# Side chains at the interface of a minibinder and a glyoxalase-family protein

The target was a bacterial protein of the glyoxalase/bleomycin resistance protein/dioxygenase superfamily: MADQFKEQGAFSWLELSTPDLAGSRAFYSRLFGWKTEPWSGAEDYALIKVGSREVGGMTPLRPGQRKPAGWGAYVTVTDVDATAAKAEELGGKVLVPPTEITRVGRFCVIQDPQGAVITAITYRRP

The starting design was a helical minibinder of 89 residues: MSAAQEFLREVVRNILRVLKSLREGGDPIVAFFAIMNEYARIPLTPHTDEDFEQLKAAAREILAESTDQDERDVAQDALDLVEFLERNR

Backbone model:
Amino acid sequence: MADQFKEQGAFSWLELSTPDLAGSRAFYSRLFGWKTEPWSGAEDYALIKVGSREVGGMTPLRPGQRKPAGWGAYVTVTDVDATAAKAEELGGKVLVPPTEITRVGRFCVIQDPQGAVITAITYRRP
Amino acid sequence: MSAAQEFLREVVRNILRVLKSLREGGDPIVAFFAIMNEYARIPLTPHTDEDFEQLKAAAREILAESTDQDERDVAQDALDLVEFLERNR
Repeated sequence: MADQFKEQGAFSWLELSTPDLAGSRAFYSRLFGWKTEPWSGAEDYALIKVGSREVGGMTPLRPGQRKPAGWGAYVTVTDVDATAAKAEELGGKVLVPPTEITRVGRFCVIQDPQGAVITAITYRRP
Repeated sequence: MSAAQEFLREVVRNILRVLKSLREGGDPIVAFFAIMNEYARIPLTPHTDEDFEQLKAAAREILAESTDQDERDVAQDALDLVEFLERNR
């Protein structure tokens, strides 16, 4: 079985940004049967589980943020810096540059030429 | 302390809390997304020119004063992001 956190090009995570975290947890639990659990290391982050598998998260929209409610998709890449450079070469835009997240990995946010946004991540496993 | 400085320090504190949880056996994938969401607050919040100066000042003060490597690394990552946003505003 492929490991989506290591395989180049695999979708690895989905994350909801929502104005009403409790409401969203209730809605999707009833709609899809998802279990959601608060994550003890961060305020207001709810982990989405299907069986024992962690498949994504939910986080509230914060006051002052100019971001609509929505789902974000995350793709595993072996080299975020190379991916960002290639995205620009292909006519996309890099909305957030390759950014180190100490101890856990590296990411960038890309907009394709049609305006769609996706995040590329290299995960660093302990 | 200005509102921008308090904001940057809150982001750093929240990230350090997640890193502590990770050291105590927390899931590194969940830690990644929790930390990423804290950093994302920076580009998702409107900033004035003065705010950018205050955000950089706060990060630099942490770097000057801190002996905790995680805190120094987090502050450096935040500073790099703030500088990128300023250049591209």

Binder helix 2 lay across the target's strands, among aromatic residues such as Trp13, Tyr74, Phe107 and Tyr123. Helix 1 reached target Trp39 and Arg103, the loop after helix 2 met target Arg66, and helix 4 followed the target from Pro97 to Arg103.

All structures and effects on binding here were computed judgments of a modelled interface, not measurements. Each variant was compared with the working design, the best one up to that point.

## Helix 1, the aromatic face and the charged rim

Val18Glu with Asp70Asn was predicted to disfavor binding. Binder Val18 had rested against target Trp39, and binder Asp70 had formed a salt bridge with target Arg103. The variant could not be placed reliably on the target, so its contacts were unknown. Losing either the nonpolar contact or the charge pair could have been responsible.

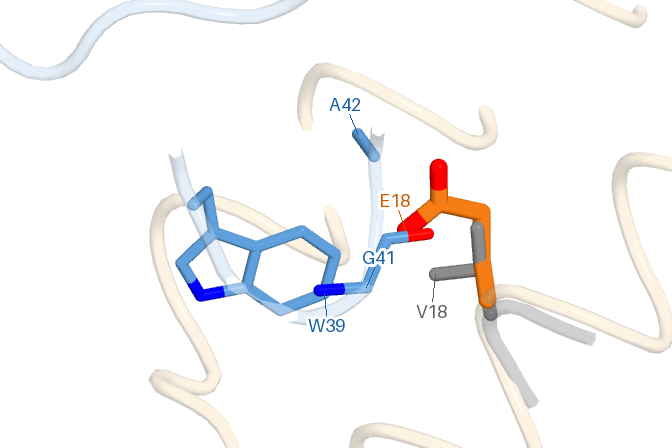
Binder Val18Glu, with the old side chain in gray, the new one in orange, and target Trp39, Gly41 and Ala42 in blue. These views use one predicted model apiece and draw its polar contacts as dashes; the text goes by what most predictions agree on, which may be fewer bonds.

All told, the Ala31Trp and Phe33Leu variant was expected to bind about as well as the start, and it was not kept. Binder Trp31 touched target Trp39, as alanine had. The smaller Leu33 held on to target Trp13 and Tyr74 but gave up Tyr45, Ile121 and Tyr123. New contacts elsewhere, including binder Tyr39 against target Phe107, may have compensated.

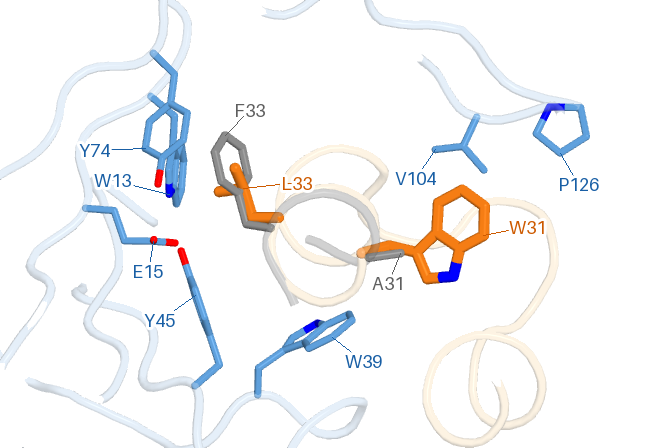
Binder Phe33Leu and Ala31Trp with target Trp13, Trp39, Tyr45 and Tyr74.

Predicted affinity for the Arg23Asp and Leu44Glu variant went up, and it became the working design. Binder Arg23 had lacked a steady partner, whereas Asp23 formed a salt bridge with target Arg103, which lost its bridge to binder Asp73. Binder Glu44 kept leucine's backbone hydrogen bond with target Arg66, adding a hydrogen bond to Gln65 and a salt bridge with Lys67. Both acids complemented basic target loops, so neither could be credited alone.

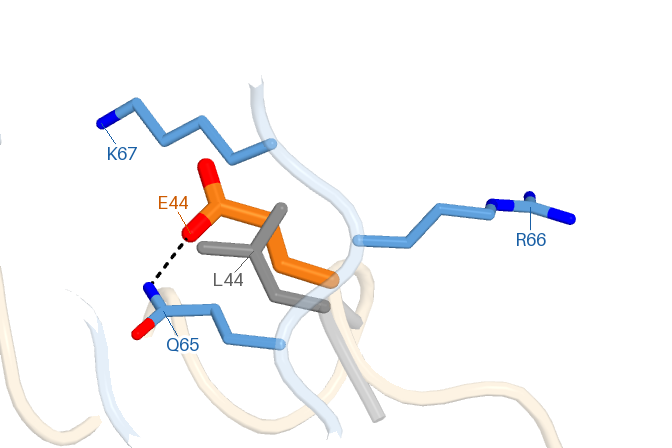
Binder Leu44Glu beside target Gln65, Arg66 and Lys67.

Leu22Gly, in helix 1, disfavored binding in the model. Binder Leu22 had only grazed target Val104, and glycine made no lasting contact. The backbone hydrogen bond between binder Leu19 and target Arg103 also disappeared. Because glycine tends to destabilize helices, the cost may have come from loosening this segment.

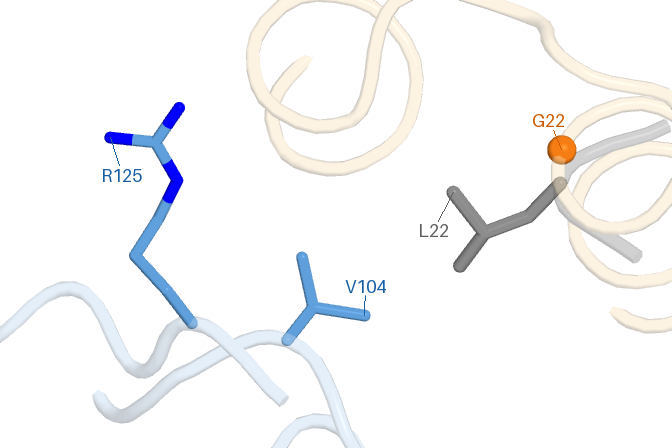
Binder Leu22Gly with target Val104 and Arg125.

## Helix 2 and its flanks

Overall, the Phe33Arg and Phe84Leu variant was predicted to bind more weakly. Binder Arg33 gained a salt bridge with target Glu15 and a hydrogen bond to Tyr74, but lost the packing against Ile121 and Tyr123. Binder Leu84 still met target Pro97. Burying a charge among aromatic rings may have cost more than the new bonds repaid, although the replacements were not tried separately.

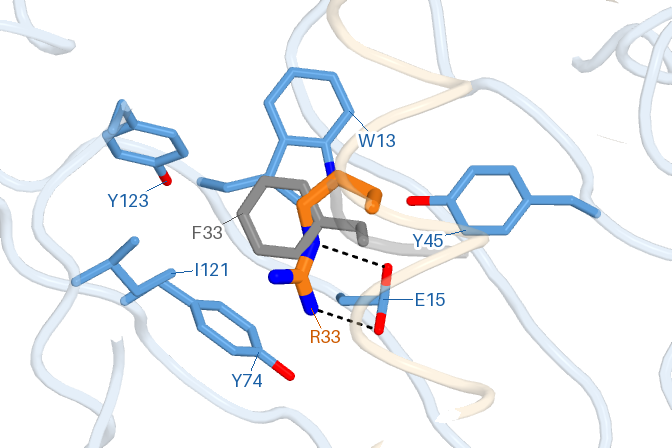
Binder Phe33Arg among target Trp13, Glu15, Tyr45, Tyr74, Ile121 and Tyr123.

Computed affinity for the Pro46Gln and Asp73His variant stayed about the same, leaving the working design unchanged. In the binder's loop, Gln46 leaned on target Arg66 as proline had. In helix 4, His73 only brushed target Thr102, where aspartate had packed. These outer positions appeared tolerant.

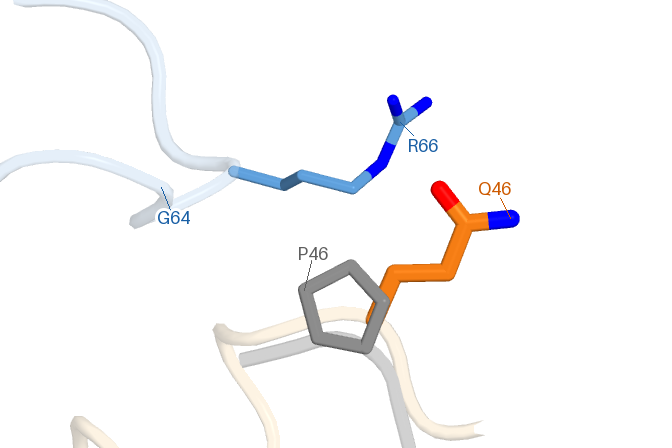
Binder Pro46Gln near target Gly64 and Arg66.

Ala31Lys with Phe32Leu had a neutral influence on predicted binding and was not carried forward. Binder Lys31 retained the contact with target Trp39. Binder Leu32 kept target Ile101, Val104, Ile121 and Tyr123, but no longer reached Gly105, Arg106 or Phe107. A smaller hydrophobic side chain seemed adequate there, at least in this pairing.

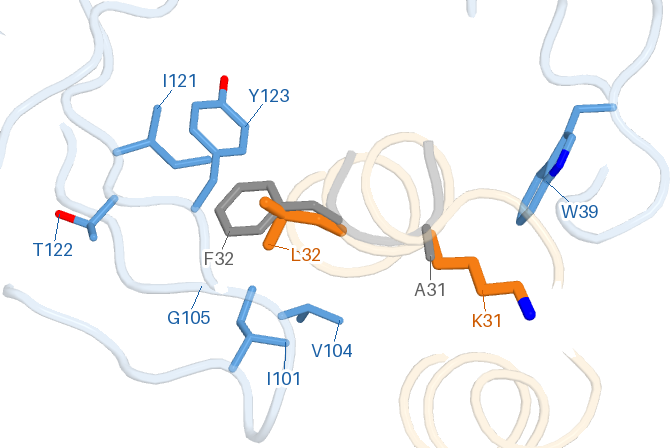
Binder Phe32Leu and Ala31Lys with target Trp39, Ile101, Val104, Ile121 and Tyr123.

The Phe33His variant was modelled as binding more strongly and became the working design. Binder His33 stayed against target Trp13, Tyr74 and Tyr123, let go of Tyr45 and Ile121, and added a hydrogen bond to Tyr123. Elsewhere, binder Leu19, Leu22 and Pro28 gained packing with target Thr102, Arg103 and Pro126, respectively. A compact polar ring may have let the binder settle better without burying a full charge.

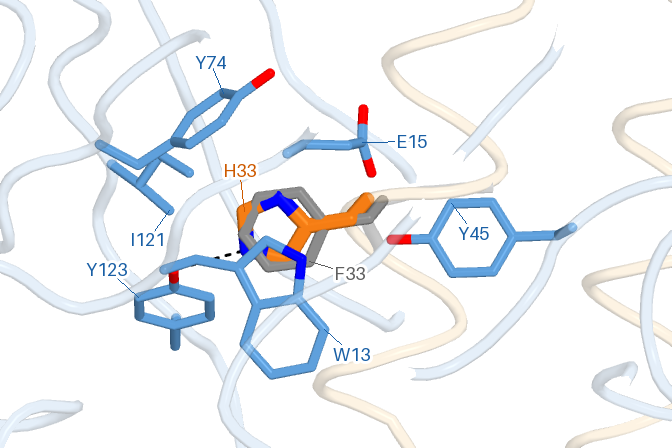
Binder Phe33His among target Trp13, Tyr45, Tyr74, Ile121 and Tyr123.

Predicted affinity for the Arg17Tyr and His33Tyr variant went down. Binder Tyr17 packed against target Gly41, which arginine had only skimmed. Binder Tyr33 kept the hydrogen bond to target Tyr123 and regained Tyr45 and Ile121, yet the outlying contacts that had arrived with histidine vanished. The hydrogen bond alone therefore seemed insufficient: ring size may have mattered, or the cost may have lain at position 17.

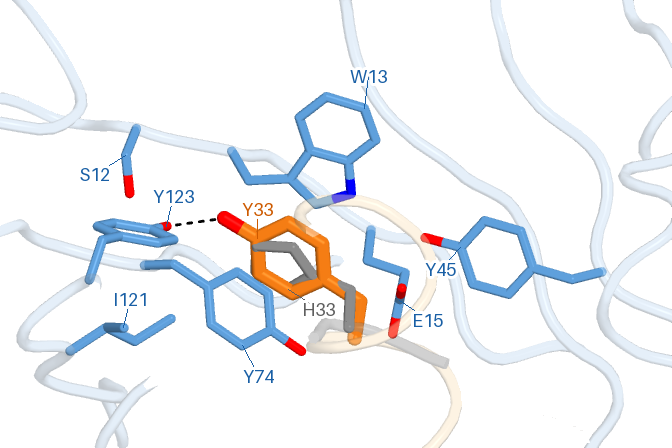
Binder His33Tyr among target Trp13, Tyr45, Tyr74, Ile121 and Tyr123.

## Helix 4 and the loop after helix 2

Asp73Gln made no appreciable difference to computed binding, so aspartate stayed. In the working design, binder Asp73 now hydrogen-bonded to target Thr102 as well as packing against it, while Gln73 hardly reached it. That bond apparently contributed little, as is common where water can substitute for a polar partner.

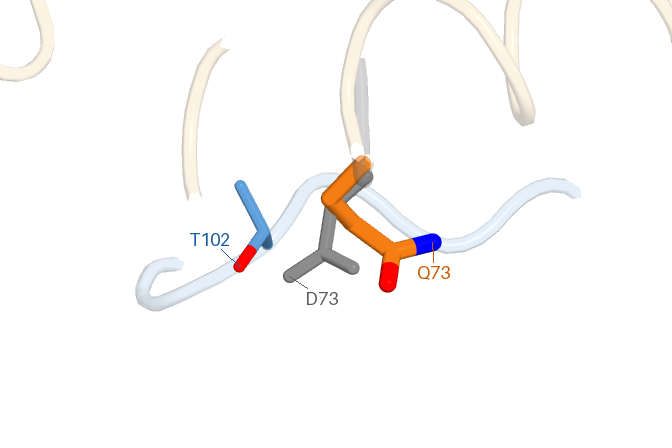
Binder Asp73Gln beside target Thr102.

On balance, the Arg17Asn and Thr45Leu variant was expected to bind more weakly. Binder Asn17 remained in only faint contact with target Gly41, and Leu45 turned threonine's light touch on target Gly64 into packing. Farther away, binder Leu22 lost target Arg103, and binder Asp73 lost its hydrogen bond to target Thr102. The contacts at the replaced positions did not explain the decline.

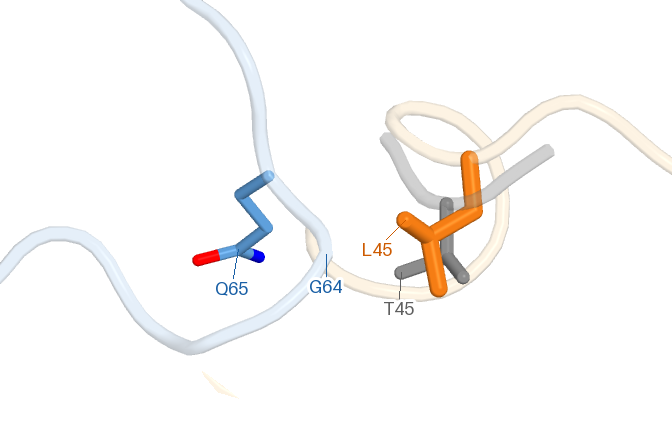
Binder Thr45Leu near target Gly64 and Gln65.

Modelled affinity for the Asp73Leu and Phe84Tyr variant held roughly level, and neither replacement was kept. Binder Leu73 gave up the hydrogen bond to target Thr102. Binder Tyr84 stayed on target Pro97 and added a hydrogen bond to the backbone of Val94. Since losing the Thr102 bond had already been tolerated, the new bond probably added little.

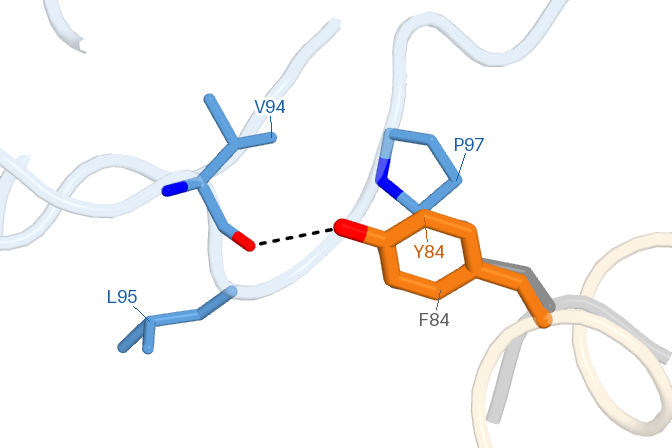
Binder Phe84Tyr with target Val94, Leu95 and Pro97.

Val30Gly with Glu44Arg was predicted to work against binding. Binder Val30 had nestled among target Trp39, Tyr45 and Leu47, which glycine scarcely reached. Binder Arg44 lay against target Gln65 but lost glutamate's hydrogen bonds and its salt bridge with target Lys67. Either uncovering a hydrophobic patch or bringing a positive charge to a basic loop could have accounted for the result.

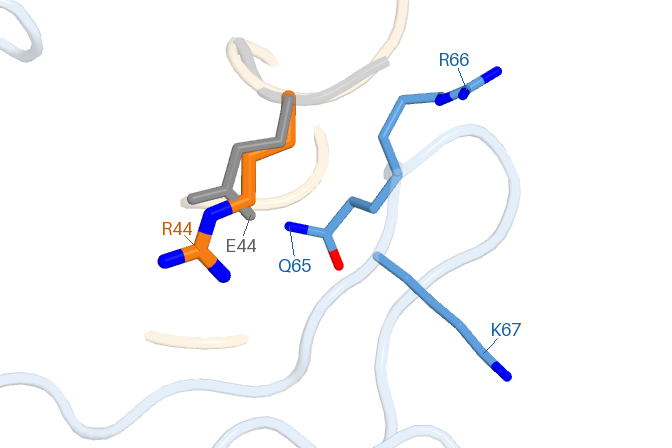
Binder Glu44Arg beside target Gln65, Arg66 and Lys67.

## The surfaces around target Val96 and Tyr123

The Ala40Met variant was computed to bind more strongly and became the working design. Binder Ala40, near the end of helix 2, had made no stable contact. Methionine reached target Val96, Phe107 and Val109, and binder Leu22 also settled against target Val104. The long, flexible side chain probably buried nonpolar surface that alanine had left uncovered.

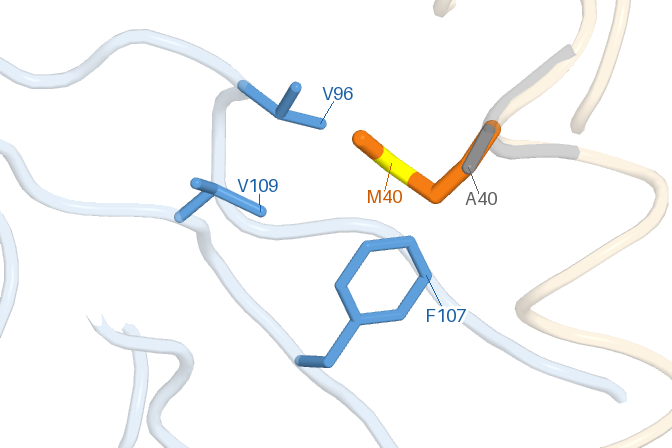
Binder Ala40Met with target Val96, Phe107 and Val109.

Predicted affinity for the Asp77Thr and Phe84Met variant rose, and both replacements were carried forward. Binder Asp77 had lain against target Glu100, whereas Thr77 only brushed it and Thr99. Binder Met84 kept the contact with target Pro97. Binder Leu19 regained its backbone hydrogen bond with target Arg103, and binder Val30 reached target Trp13. Relief of repulsion between acids was a plausible cause, but a better fit of methionine could not be excluded.

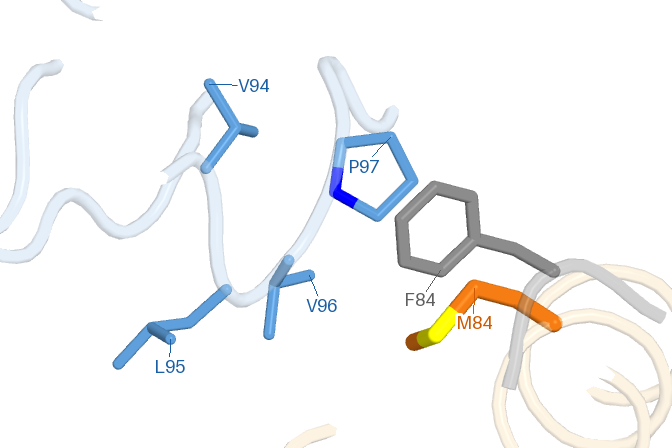
Binder Phe84Met with target Val94, Leu95, Val96 and Pro97.

Leu22Tyr with Ile29Val was neutral for modelled binding and was set aside. Binder Tyr22 kept leucine's packing against target Arg103 and Val104 and hydrogen-bonded to the Arg103 backbone. Binder Val29 retained target Phe5, Trp13 and Tyr123 and added Pro126. These gains may have been offset when binder Leu19 lost its bond with target Arg103 and binder His33 its packing against target Tyr123.

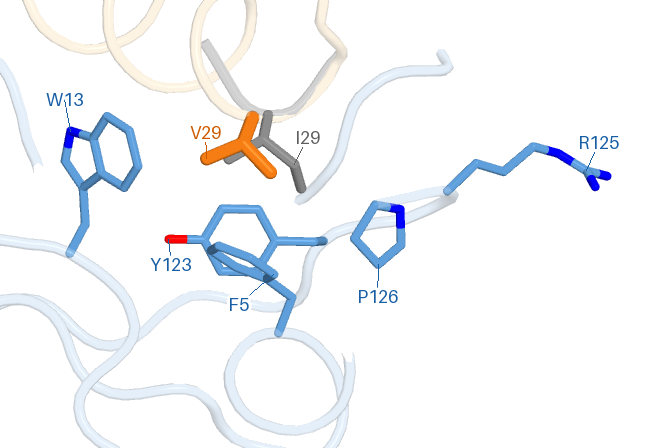
Binder Ile29Val with target Phe5, Trp13, Tyr123 and Pro126.

## The whole interface

The best design carried Arg23Asp, Phe33His, Ala40Met, Leu44Glu, Asp77Thr and Phe84Met. Its interface was modelled with confidence, and its predicted binding ranked far above that of the start.

Its sequence was: MSAAQEFLREVVRNILRVLKSLDEGGDPIVAFHAIMNEYMRIPETPHTDEDFEQLKAAAREILAESTDQDERDVAQTALDLVEMLERNR

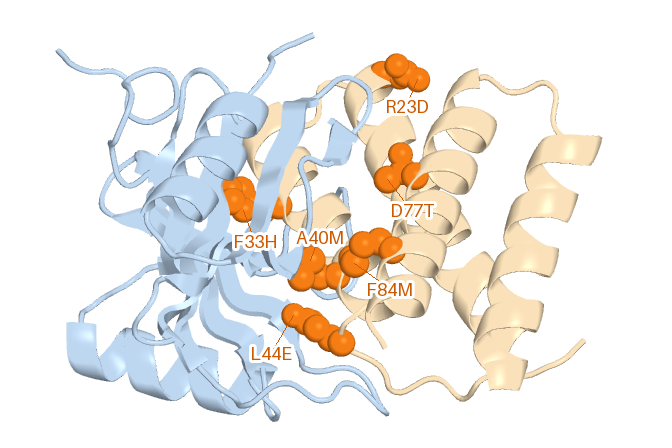
The final complex, with the target in pale blue, the binder in pale orange and the side chains that differ from the start as orange spheres.

The predictions favored a binder whose helix 2 covered the target's strands with hydrophobic side chains at positions 29, 30, 32 and 36. The clearest preferences, each shown by a single replacement, were histidine at 33 beside target Tyr123 and methionine at 40 against target Val96, Phe107 and Val109.

Paired replacements supported acids at binder positions 23 and 44, facing target Arg103 and Lys67. They also supported a neutral residue at 77, near target Glu100, together with methionine at 84 on target Pro97. Binder positions 31, 46 and 73 tolerated change.

The predictions disfavored glycine at binder position 22. Less certainly, because these changes came in pairs, they argued against arginine or tyrosine at 33, glycine at 30, arginine at 44, and the replacements tried for Arg17, Val18, Thr45 and Asp70. Extra hydrogen bonds did not reliably raise predicted affinity, which seemed to depend more on covering nonpolar surface and complementing the charges around it.